# Antibody variants against a winged helix-turn-helix regulator

The target is a winged helix-turn-helix transcriptional regulator from a Candidatus Aenigmatarchaeota archaeon.

Target sequence, possibly one domain of the protein: MIVDKKEIILKILREHPDGLTIQEISKLGKMSRITATIYIHELLGEGKVVERKIGAYRLLYLKEKYLESVKEKEIIEKIKEKIK

Starting antibody Fv, numbered sequentially along each chain: VH: EVQLVESGGGLVKPGGSLRLSCAASGFTLRNYYLHWVRQTPEKRLEWVATIRTRIDTTYFPDSVKGRFTISRDNAKNSLYLQMNSLRAEDTAVYYCARTPAGTFGEAGRGMDVWGQGTTVTVSS VL: DIVMTQTPLSLSVTPGQPASISCKSSQRVADFLDLSLLNWYLQKPGQSPQLLIYYASFRASGVPDRFSGSGSGTDFTLKISRVEAEDVGVYYCMQHSFNTRTFGGGTKVEIK

Modelled complex:
């Protein structure tokens, strides 16, 4: 059975809705950082993953769940304006 | 009903070790980032450790890195701080605190519940 | 490391009068959405710190509307529109980045 690296990454992100760095994703997915970067770039381009830059760090989230725990209407509106 | 209760503080000599505990009630640890913050005799607040609750990632400032470790026991709903190689400047009241973990992570949401603190005195 | 500077160090306020506290960071403390990664805490005498404001301007649950936060980038302000006796204590700002948290030095607020 062929293991789909993109599906591994999506599963990992689904289990960590609070966001992960590429290094954390590569460690959890047992793949090289280079491999993780390639597939994360593809997922970003496909619109399945979004990123949040905090200082020098980039956190990756599933796009389908990135607002799940946000309750503040003003914050939700800001995010939807920027992510579109 | 939501509470954090620290214990394990005391007097210890420089170079010694001490283990602090933080018992949580009214919530489960898995949806929260957990922190230790200390307050010096000069009333300065200093963050000393964070653990994410879904993975074993931990963060420390340089002042305690390599000397302190943070851990949790989800079955006991408890957080721990192991402090080794203690110095006089580690004398403080140690608080445990939580931050909700959700989409966009803990960043910017703040520490919404704090314990009452436990006192650590490092003195000859 | 990010340095957080609070001014003033202390302030005495007549009850019912406004108060304003400044917090400046050495680096920008916002994400790409311009959501500021800045909190305000109050420590009343003999108590643990309590969260007042998150994202620079959102009041935590149970915080009275006389408290308001503003600012972005590196310059942040906490205002108390009418100081009451229960507002006495030390106010701290805190920045949160991905891997660090830094408190300001504190501002003591007293009633005169």
């Amino acid at each position: 059975m062929i293991v789909d690296k993109k599906e591994i990454i999506l599963k990992i992100l689904r289990e960590h809705p609070d966001g992960l760095t590429i290094q954390e994703i590569s460690k959890l997915g047992k793949m090289s950082r280079i491999t993780a970067t390639i597939y994360i770039h593809e997922l970003l381009g496909e619109g399945k993953v979004v990123e949040r830059k905090i200082g020098a760090y980039r956190l990756l989230y599933l796009k389908e769940k990135y607002l799940e725990s946000v309750k503040e209407k003003e914050i939700i509106e800001k995010i939807k304006e920027k992510i579109k | 009903e939501v509470q954090l209760v620290e214990s394990g503080g005391g007097l210890v000599k420089p170079g010694g070790s001490l283990r602090l505990s933080c018992a949580a009630s009214g919530f489960t640890l898995r949806n929260y980032y957990l922190h230790w913050v200390r307050q010096t005799p000069e009333k300065r607040l200093e963050w000393v450790a964070t653990i994410r609750t879904r993975i074993d990632t931990t963060y420390f400032p340089d002042s305690v890195k390599g000397r302190f470790t943070i851990s949790r026991d989800n079955a006991k709903n408890s957080l721990y701080l192991q402090m080794n190689s203690l110095r006089a400047e580690d004398t403080a009241v140690y608080y445990c605190a939580r931050t909700p973990a959700g989409t966009f992570g803990e960043a910017g949401r703040g520490m919404d519940v704090w314990g009452q603190g436990t006192t650590v005195t490092v003195s000859s | 490391d990010i340095v957080m500077t609070q001014t003033p160090l202390s302030l005495s306020v007549t009850p019912g009068q406004p108060a304003s506290i400044s917090c400046k960071s050495s680096q920008r403390v916002a994400d790409f959405l311009d959501l500021s990664l800045l909190n305000w805490y109050l420590q009343k005498p003999g108590q643990s710190p309590q969260l007042l404001i998150y994202y620079a301007s959102f009041r935590a649950s149970g915080v009275p509307d006389r408290f308001s936060g503003s600012g972005s980038g590196t310059d942040f302000t906490l205002k108390i529109s009418r100081v009451e006796a229960e507002d006495v204590g030390v106010y701290y700002c805190m920045q949160h980045s991905f891997n660090t948290r830094t408190f300001g030095g504190g501002t003591k607020v007293e009633i005169k």

Every structure and binding outcome below is a prediction drawn from a modelled interface, not a measurement.

## 1. Heavy Y33H and R52N

The predicted affinity with heavy Y33H and R52N falls far below that of the starting design, which remains the parent. Heavy Y33 hydrogen-bonds to target D18, while heavy R52 forms salt bridges with target D18 and E24. The variant cannot be placed reliably, plausibly because the shorter side chains no longer satisfy this acidic patch.

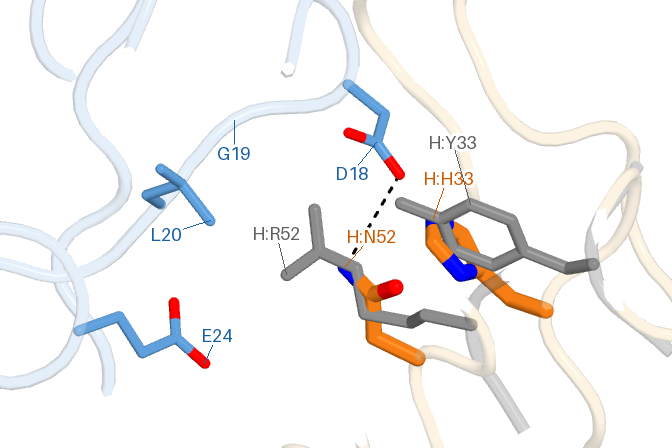
Heavy R52N and Y33H are shown with old side chains in gray, new ones in orange, and target D18, G19, L20 and E24 in blue. Here and below, any dashes link polar atoms that lie close in one sampled model; the discussion ignores those that don't recur across predictions.

## 2. Heavy G102S and light F32K

The computed binding call for heavy G102S and light F32K is a large loss. Heavy G102 only grazes the target, whereas light F32 rests against target R52 and I83. No dependable binding mode emerges. Lysine beside arginine may be repulsive, but the serine could also contribute.

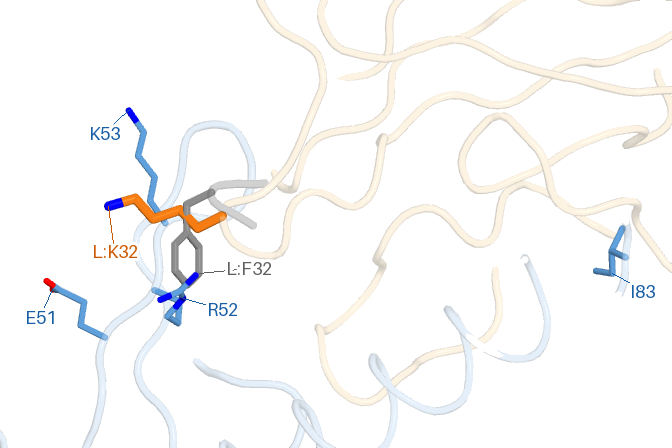
Light F32K is shown with target E51, R52, K53 and I83.

## 3. Heavy T103S and F104P, light D31S

Heavy T103S and F104P with light D31S bring a large increase in predicted binding, and all three enter the parent. The serines give up hydrogen bonds to target Y66 and S69 and a salt bridge to target R52. Where heavy F104 met target R52, Y66 and I79, proline lies against P17, Y61, K65 and Y66.

The antibody shifts, moving light F32 onto target I54, Y61 and Y66. Proline may stiffen CDR-H3 in a favorable shape, although this round does not separate the mutations.

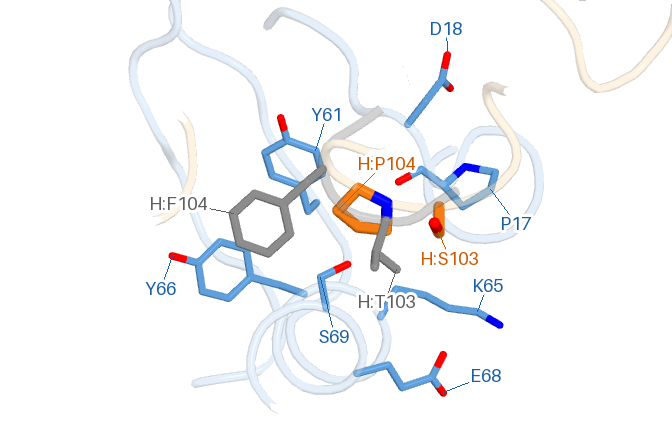
Heavy F104P and T103S are shown with target P17, Y61, K65, Y66 and S69.

## 4. Heavy T53A and P104V

The modelled affinity conferred by heavy T53A and P104V trails that of the parent. Heavy position 53 makes no persistent contact in either form. Valine meets target Y61 and S69 but lacks proline's packing with P17, K65 and Y66, which may explain the decline.

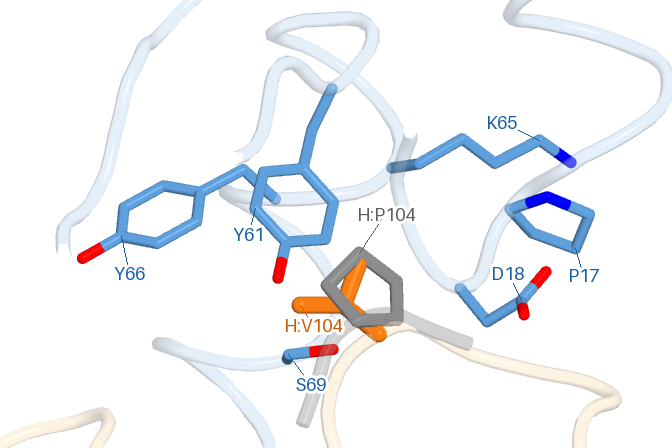
Heavy P104V is shown with target P17, Y61, K65, Y66 and S69.

## 5. Heavy A101L and G105L

The binding prediction for heavy A101L and G105L is a large gain, and both are carried forward. Heavy position 101 touches target D18 before and after. Heavy L105, replacing a glycine without steady contacts, lies against target S69, E72 and K73 and takes over the backbone hydrogen bond to S69 from heavy P104. Covering this helix may outweigh the lost salt bridge between heavy R109 and target E72.

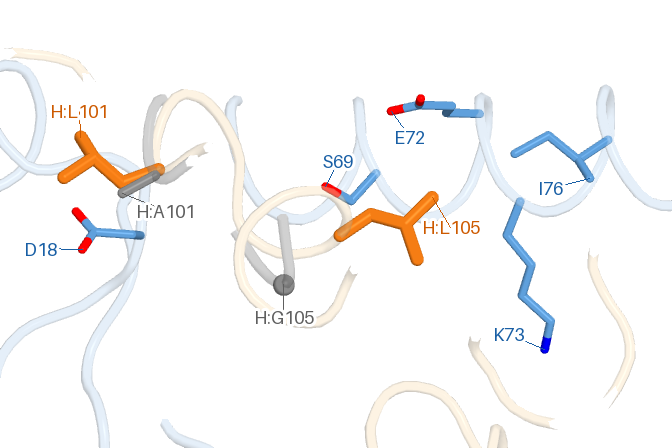
Heavy G105L and A101L are shown with target D18, S69, E72 and K73.

## 6. Heavy R52I and light F58K

Heavy R52I and light F58K produce a large decrease in computed binding. Isoleucine touches target H16 but cannot replace arginine's salt bridges. Lysine gives up the phenyl ring's packing with target I76 and E77 and brings a positive charge near target K80. Either change could be costly.

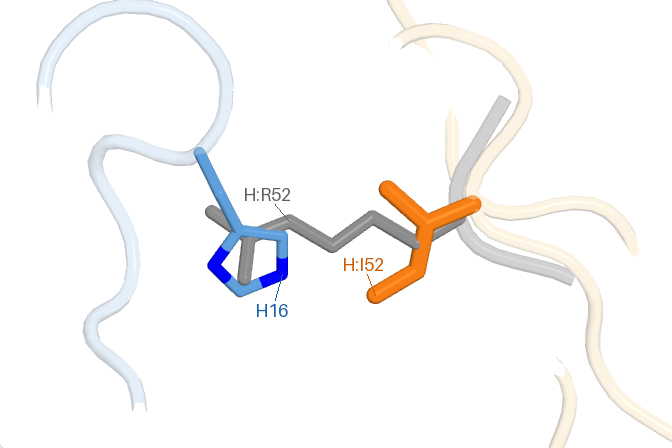
Heavy R52I is shown with target H16, with the parent overlaid on the new pose.

## 7. Heavy R52S and P104K, light L37R

The expected affinity with heavy R52S, heavy P104K and light L37R is far below the parent's. Serine loses the salt bridges, and lysine leaves proline's site for target E72 as the antibody shifts. Light position 37, formerly grazing target I54, now pairs with target D18, apparently without compensating.

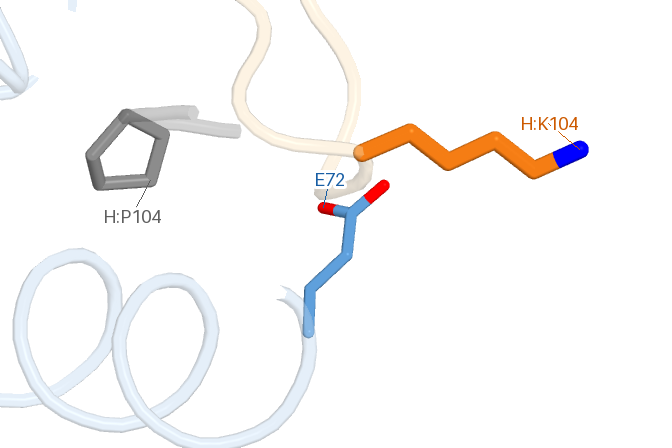
Heavy P104K is shown with target E72, with the parent overlaid on the new pose.

## 8. Light F32M and L35V

The computed call for light F32M and L35V is a large loss of binding. In the parent, light F32 contacts target I54, Y61 and Y66, and light L35 contacts target K73. The variant's placement is uncertain, but flexible methionine may fit the tyrosines poorly, and valine may have too little reach.

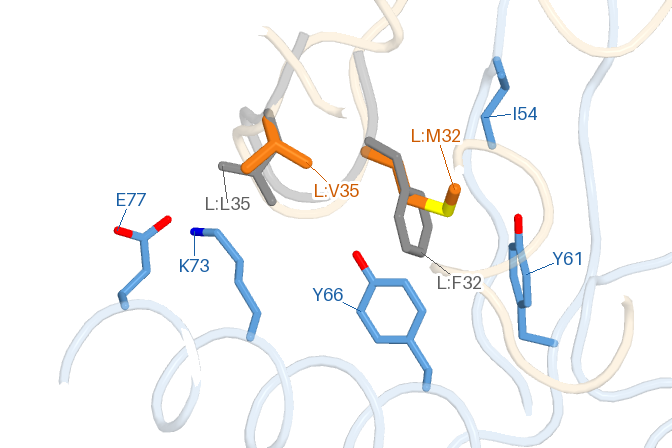
Light F32M and L35V are shown with target I54, Y61, Y66 and K73.

## 9. Heavy Y59R, light L35F and F58Q

With heavy Y59R and light L35F and F58Q, predicted binding decreases sharply. Arginine turns a marginal contact with target E24 into a salt bridge, and light position 35 still meets target K73. Glutamine, however, loses the packing against target I76 and E77. As in round 6, removing this ring may be expensive.

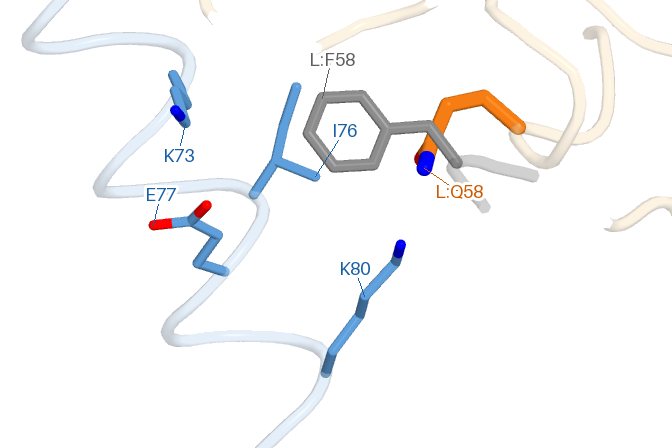
Light F58Q is shown with target K73, I76, E77 and K80.

## 10. Heavy G102I and light S97I

The modelled affinity conferred by heavy G102I and light S97I trails the parent's. Heavy position 102 still only brushes target P17. Light position 97, previously marginal, gains packing with target Y57, while heavy I55 loses target E24. These contacts do not clearly explain the result.

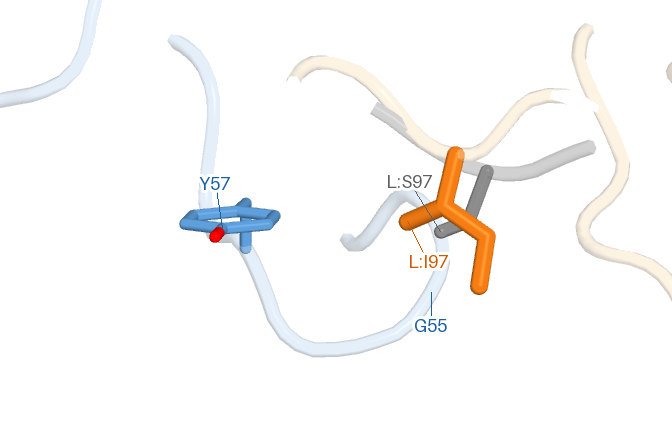
Light S97I is shown with target G55 and Y57.

## 11. Heavy S103G and P104I

The binding prediction for heavy S103G and P104I is a large loss. Heavy position 103 stays peripheral. Isoleucine keeps target Y61 and S69 but trades P17 and K65 for Y66, and heavy L105 loses its backbone hydrogen bond. Hydrophobic bulk seems a poor substitute for proline's geometry.

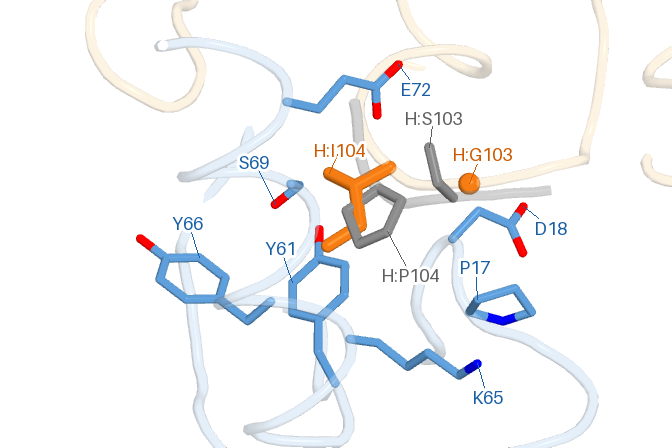
Heavy P104I and S103G are shown with target P17, Y61, K65, Y66 and S69.

## 12. Heavy L101H and light L33M

Heavy L101H and light L33M leave computed binding essentially unchanged, and the parent stays. Histidine preserves the contact with target D18. Methionine preserves those with target Y66, S69, V70 and K73, including a backbone hydrogen bond to K73. Both positions appear to tolerate some variation.

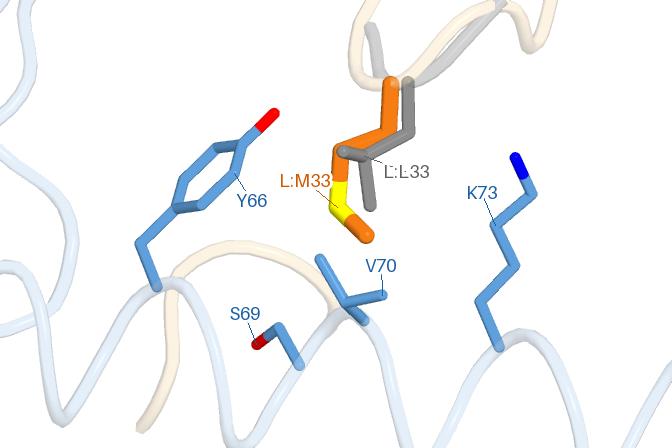
Light L33M is shown with target Y66, S69, V70 and K73.

## 13. Heavy L101A and E106Y

The expected affinity with heavy L101A and E106Y is lower than the parent's. Tyrosine removes a negative charge near target E72 but scarcely engages it. Alanine loosens the contact with target D18, and packing also lapses between heavy Y33 and target D18 and between heavy L105 and target S69. These losses may outweigh any relief of repulsion.

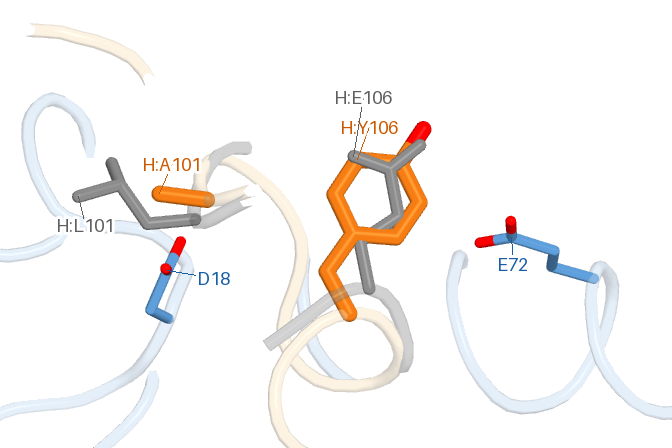
Heavy L101A and E106Y are shown with target D18 and E72.

## 14. Heavy L101A and S103G

The computed binding call for heavy L101A and S103G is no appreciable change, so the parent is retained. Alanine maintains contact with target D18, and glycine is as peripheral as serine. This suggests that heavy G105L, P104I and E106Y matter more than their partners in rounds 5, 11 and 13, respectively.

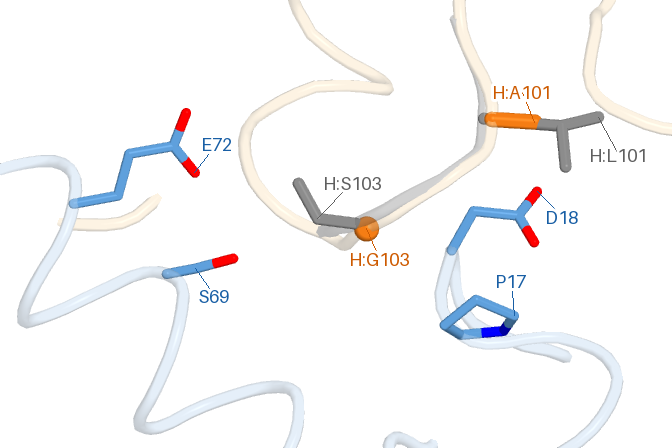
Heavy S103G and L101A are shown with target P17, D18, S69 and E72.

## 15. Heavy L101A and G108F

Heavy L101A and G108F increase predicted binding, and the variant becomes the parent. Alanine again holds the contact with target D18, while phenylalanine reaches target I54 from a position that had no stable contact. Given round 14, this added hydrophobic packing is the likelier cause.

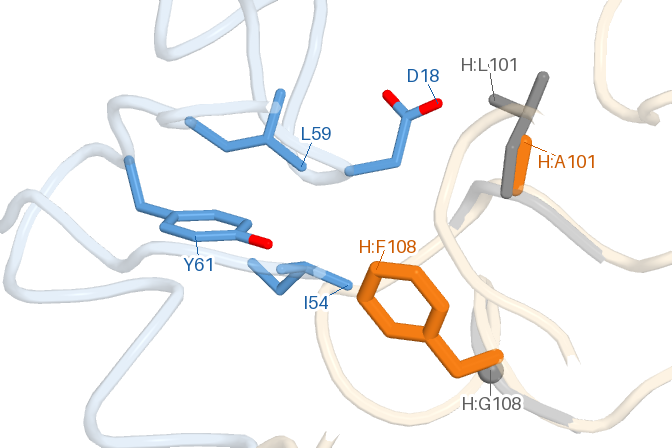
Heavy L101A and G108F are shown with target D18, I54, L59 and Y61.

## 16. Heavy P104N and light A30V

The modelled affinity with heavy P104N and light A30V falls far short of the parent's. Valine extends alanine's faint contact into packing with target I54 and G55. Asparagine hydrogen-bonds to target S69 but loses P17 and K65, and heavy L105 loses its backbone hydrogen bond, again suggesting that proline organizes the loop.

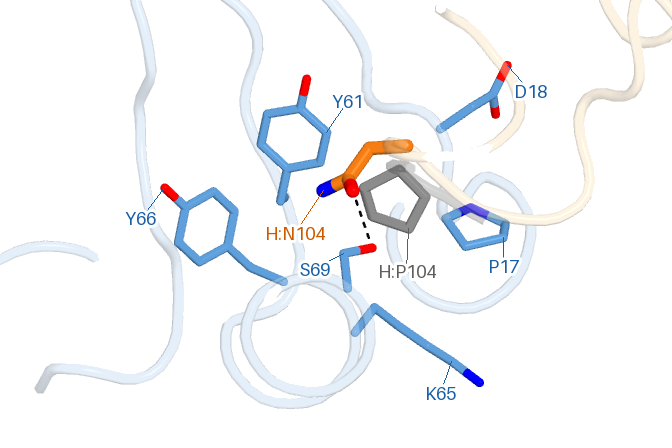
Heavy P104N is shown with target P17, Y61, K65, Y66 and S69.

## 17. Heavy E106K and F108R

The binding prediction for heavy E106K and F108R is a loss. Lysine removes the like-charge pairing with target E72 without forming a salt bridge. Arginine keeps the contact with target I54 and adds hydrogen bonds to Y61 and the D18 backbone. Heavy R52, however, loses both salt bridges, which may cost more than the new bonds supply.

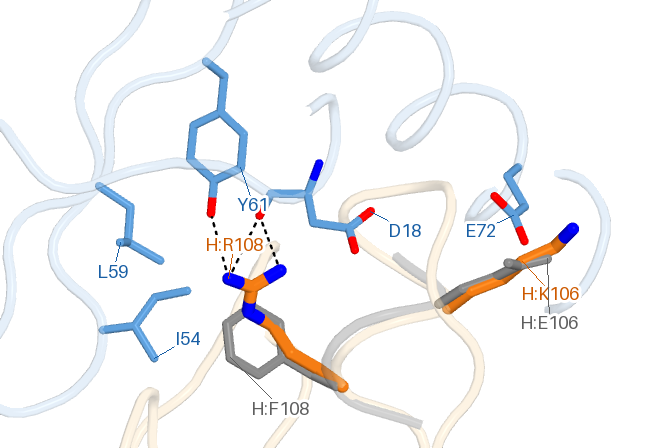
Heavy F108R and E106K are shown with target D18, I54, Y61 and E72.

## What the predictions favor

The best design is that of round 15, with predicted binding far above the start. It carries heavy T103S, F104P, G105L and G108F and light D31S, with heavy position 101 back at alanine.

Final sequence: VH: EVQLVESGGGLVKPGGSLRLSCAASGFTLRNYYLHWVRQTPEKRLEWVATIRTRIDTTYFPDSVKGRFTISRDNAKNSLYLQMNSLRAEDTAVYYCARTPAGSPLEAFRGMDVWGQGTTVTVSS VL: DIVMTQTPLSLSVTPGQPASISCKSSQRVASFLDLSLLNWYLQKPGQSPQLLIYYASFRASGVPDRFSGSGSGTDFTLKISRVEAEDVGVYYCMQHSFNTRTFGGGTKVEIK

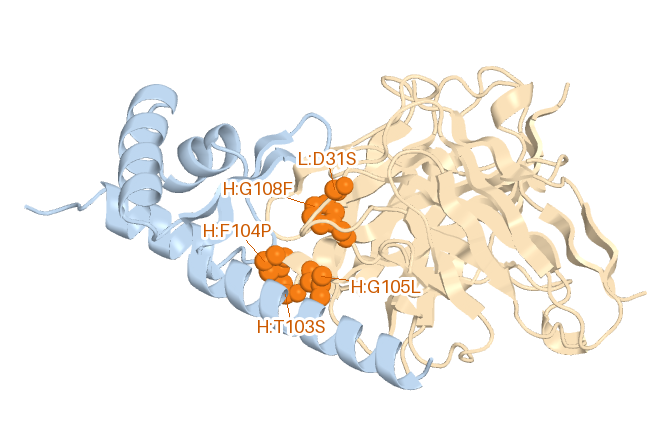
The final complex is shown with the target in pale blue, the antibody in pale orange, and side chains that differ from the start as orange spheres.

The predictions favor a polar anchor combined with broad nonpolar packing. The anchor is heavy R52, pairing with target D18 and E24, supported by the hydrogen bond from heavy Y33 to D18. In CDR-H3, they favor proline at heavy 104 against target P17, Y61, K65 and S69, leucine at heavy 105 along target S69, E72 and K73, and phenylalanine at heavy 108 against target I54. On the light chain, they favor aromatic rings at position 32, beside target I54, Y61 and Y66, and at position 58, against target I76 and E77.

Heavy positions 101 and 103 and light position 33 appear more permissive. The changes to avoid are replacements of heavy R52 or P104 and of light F32 or F58. Every variant containing one is predicted to bind less well, although each also carries other mutations. New salt bridges or hydrogen bonds elsewhere do not make up the difference in these models.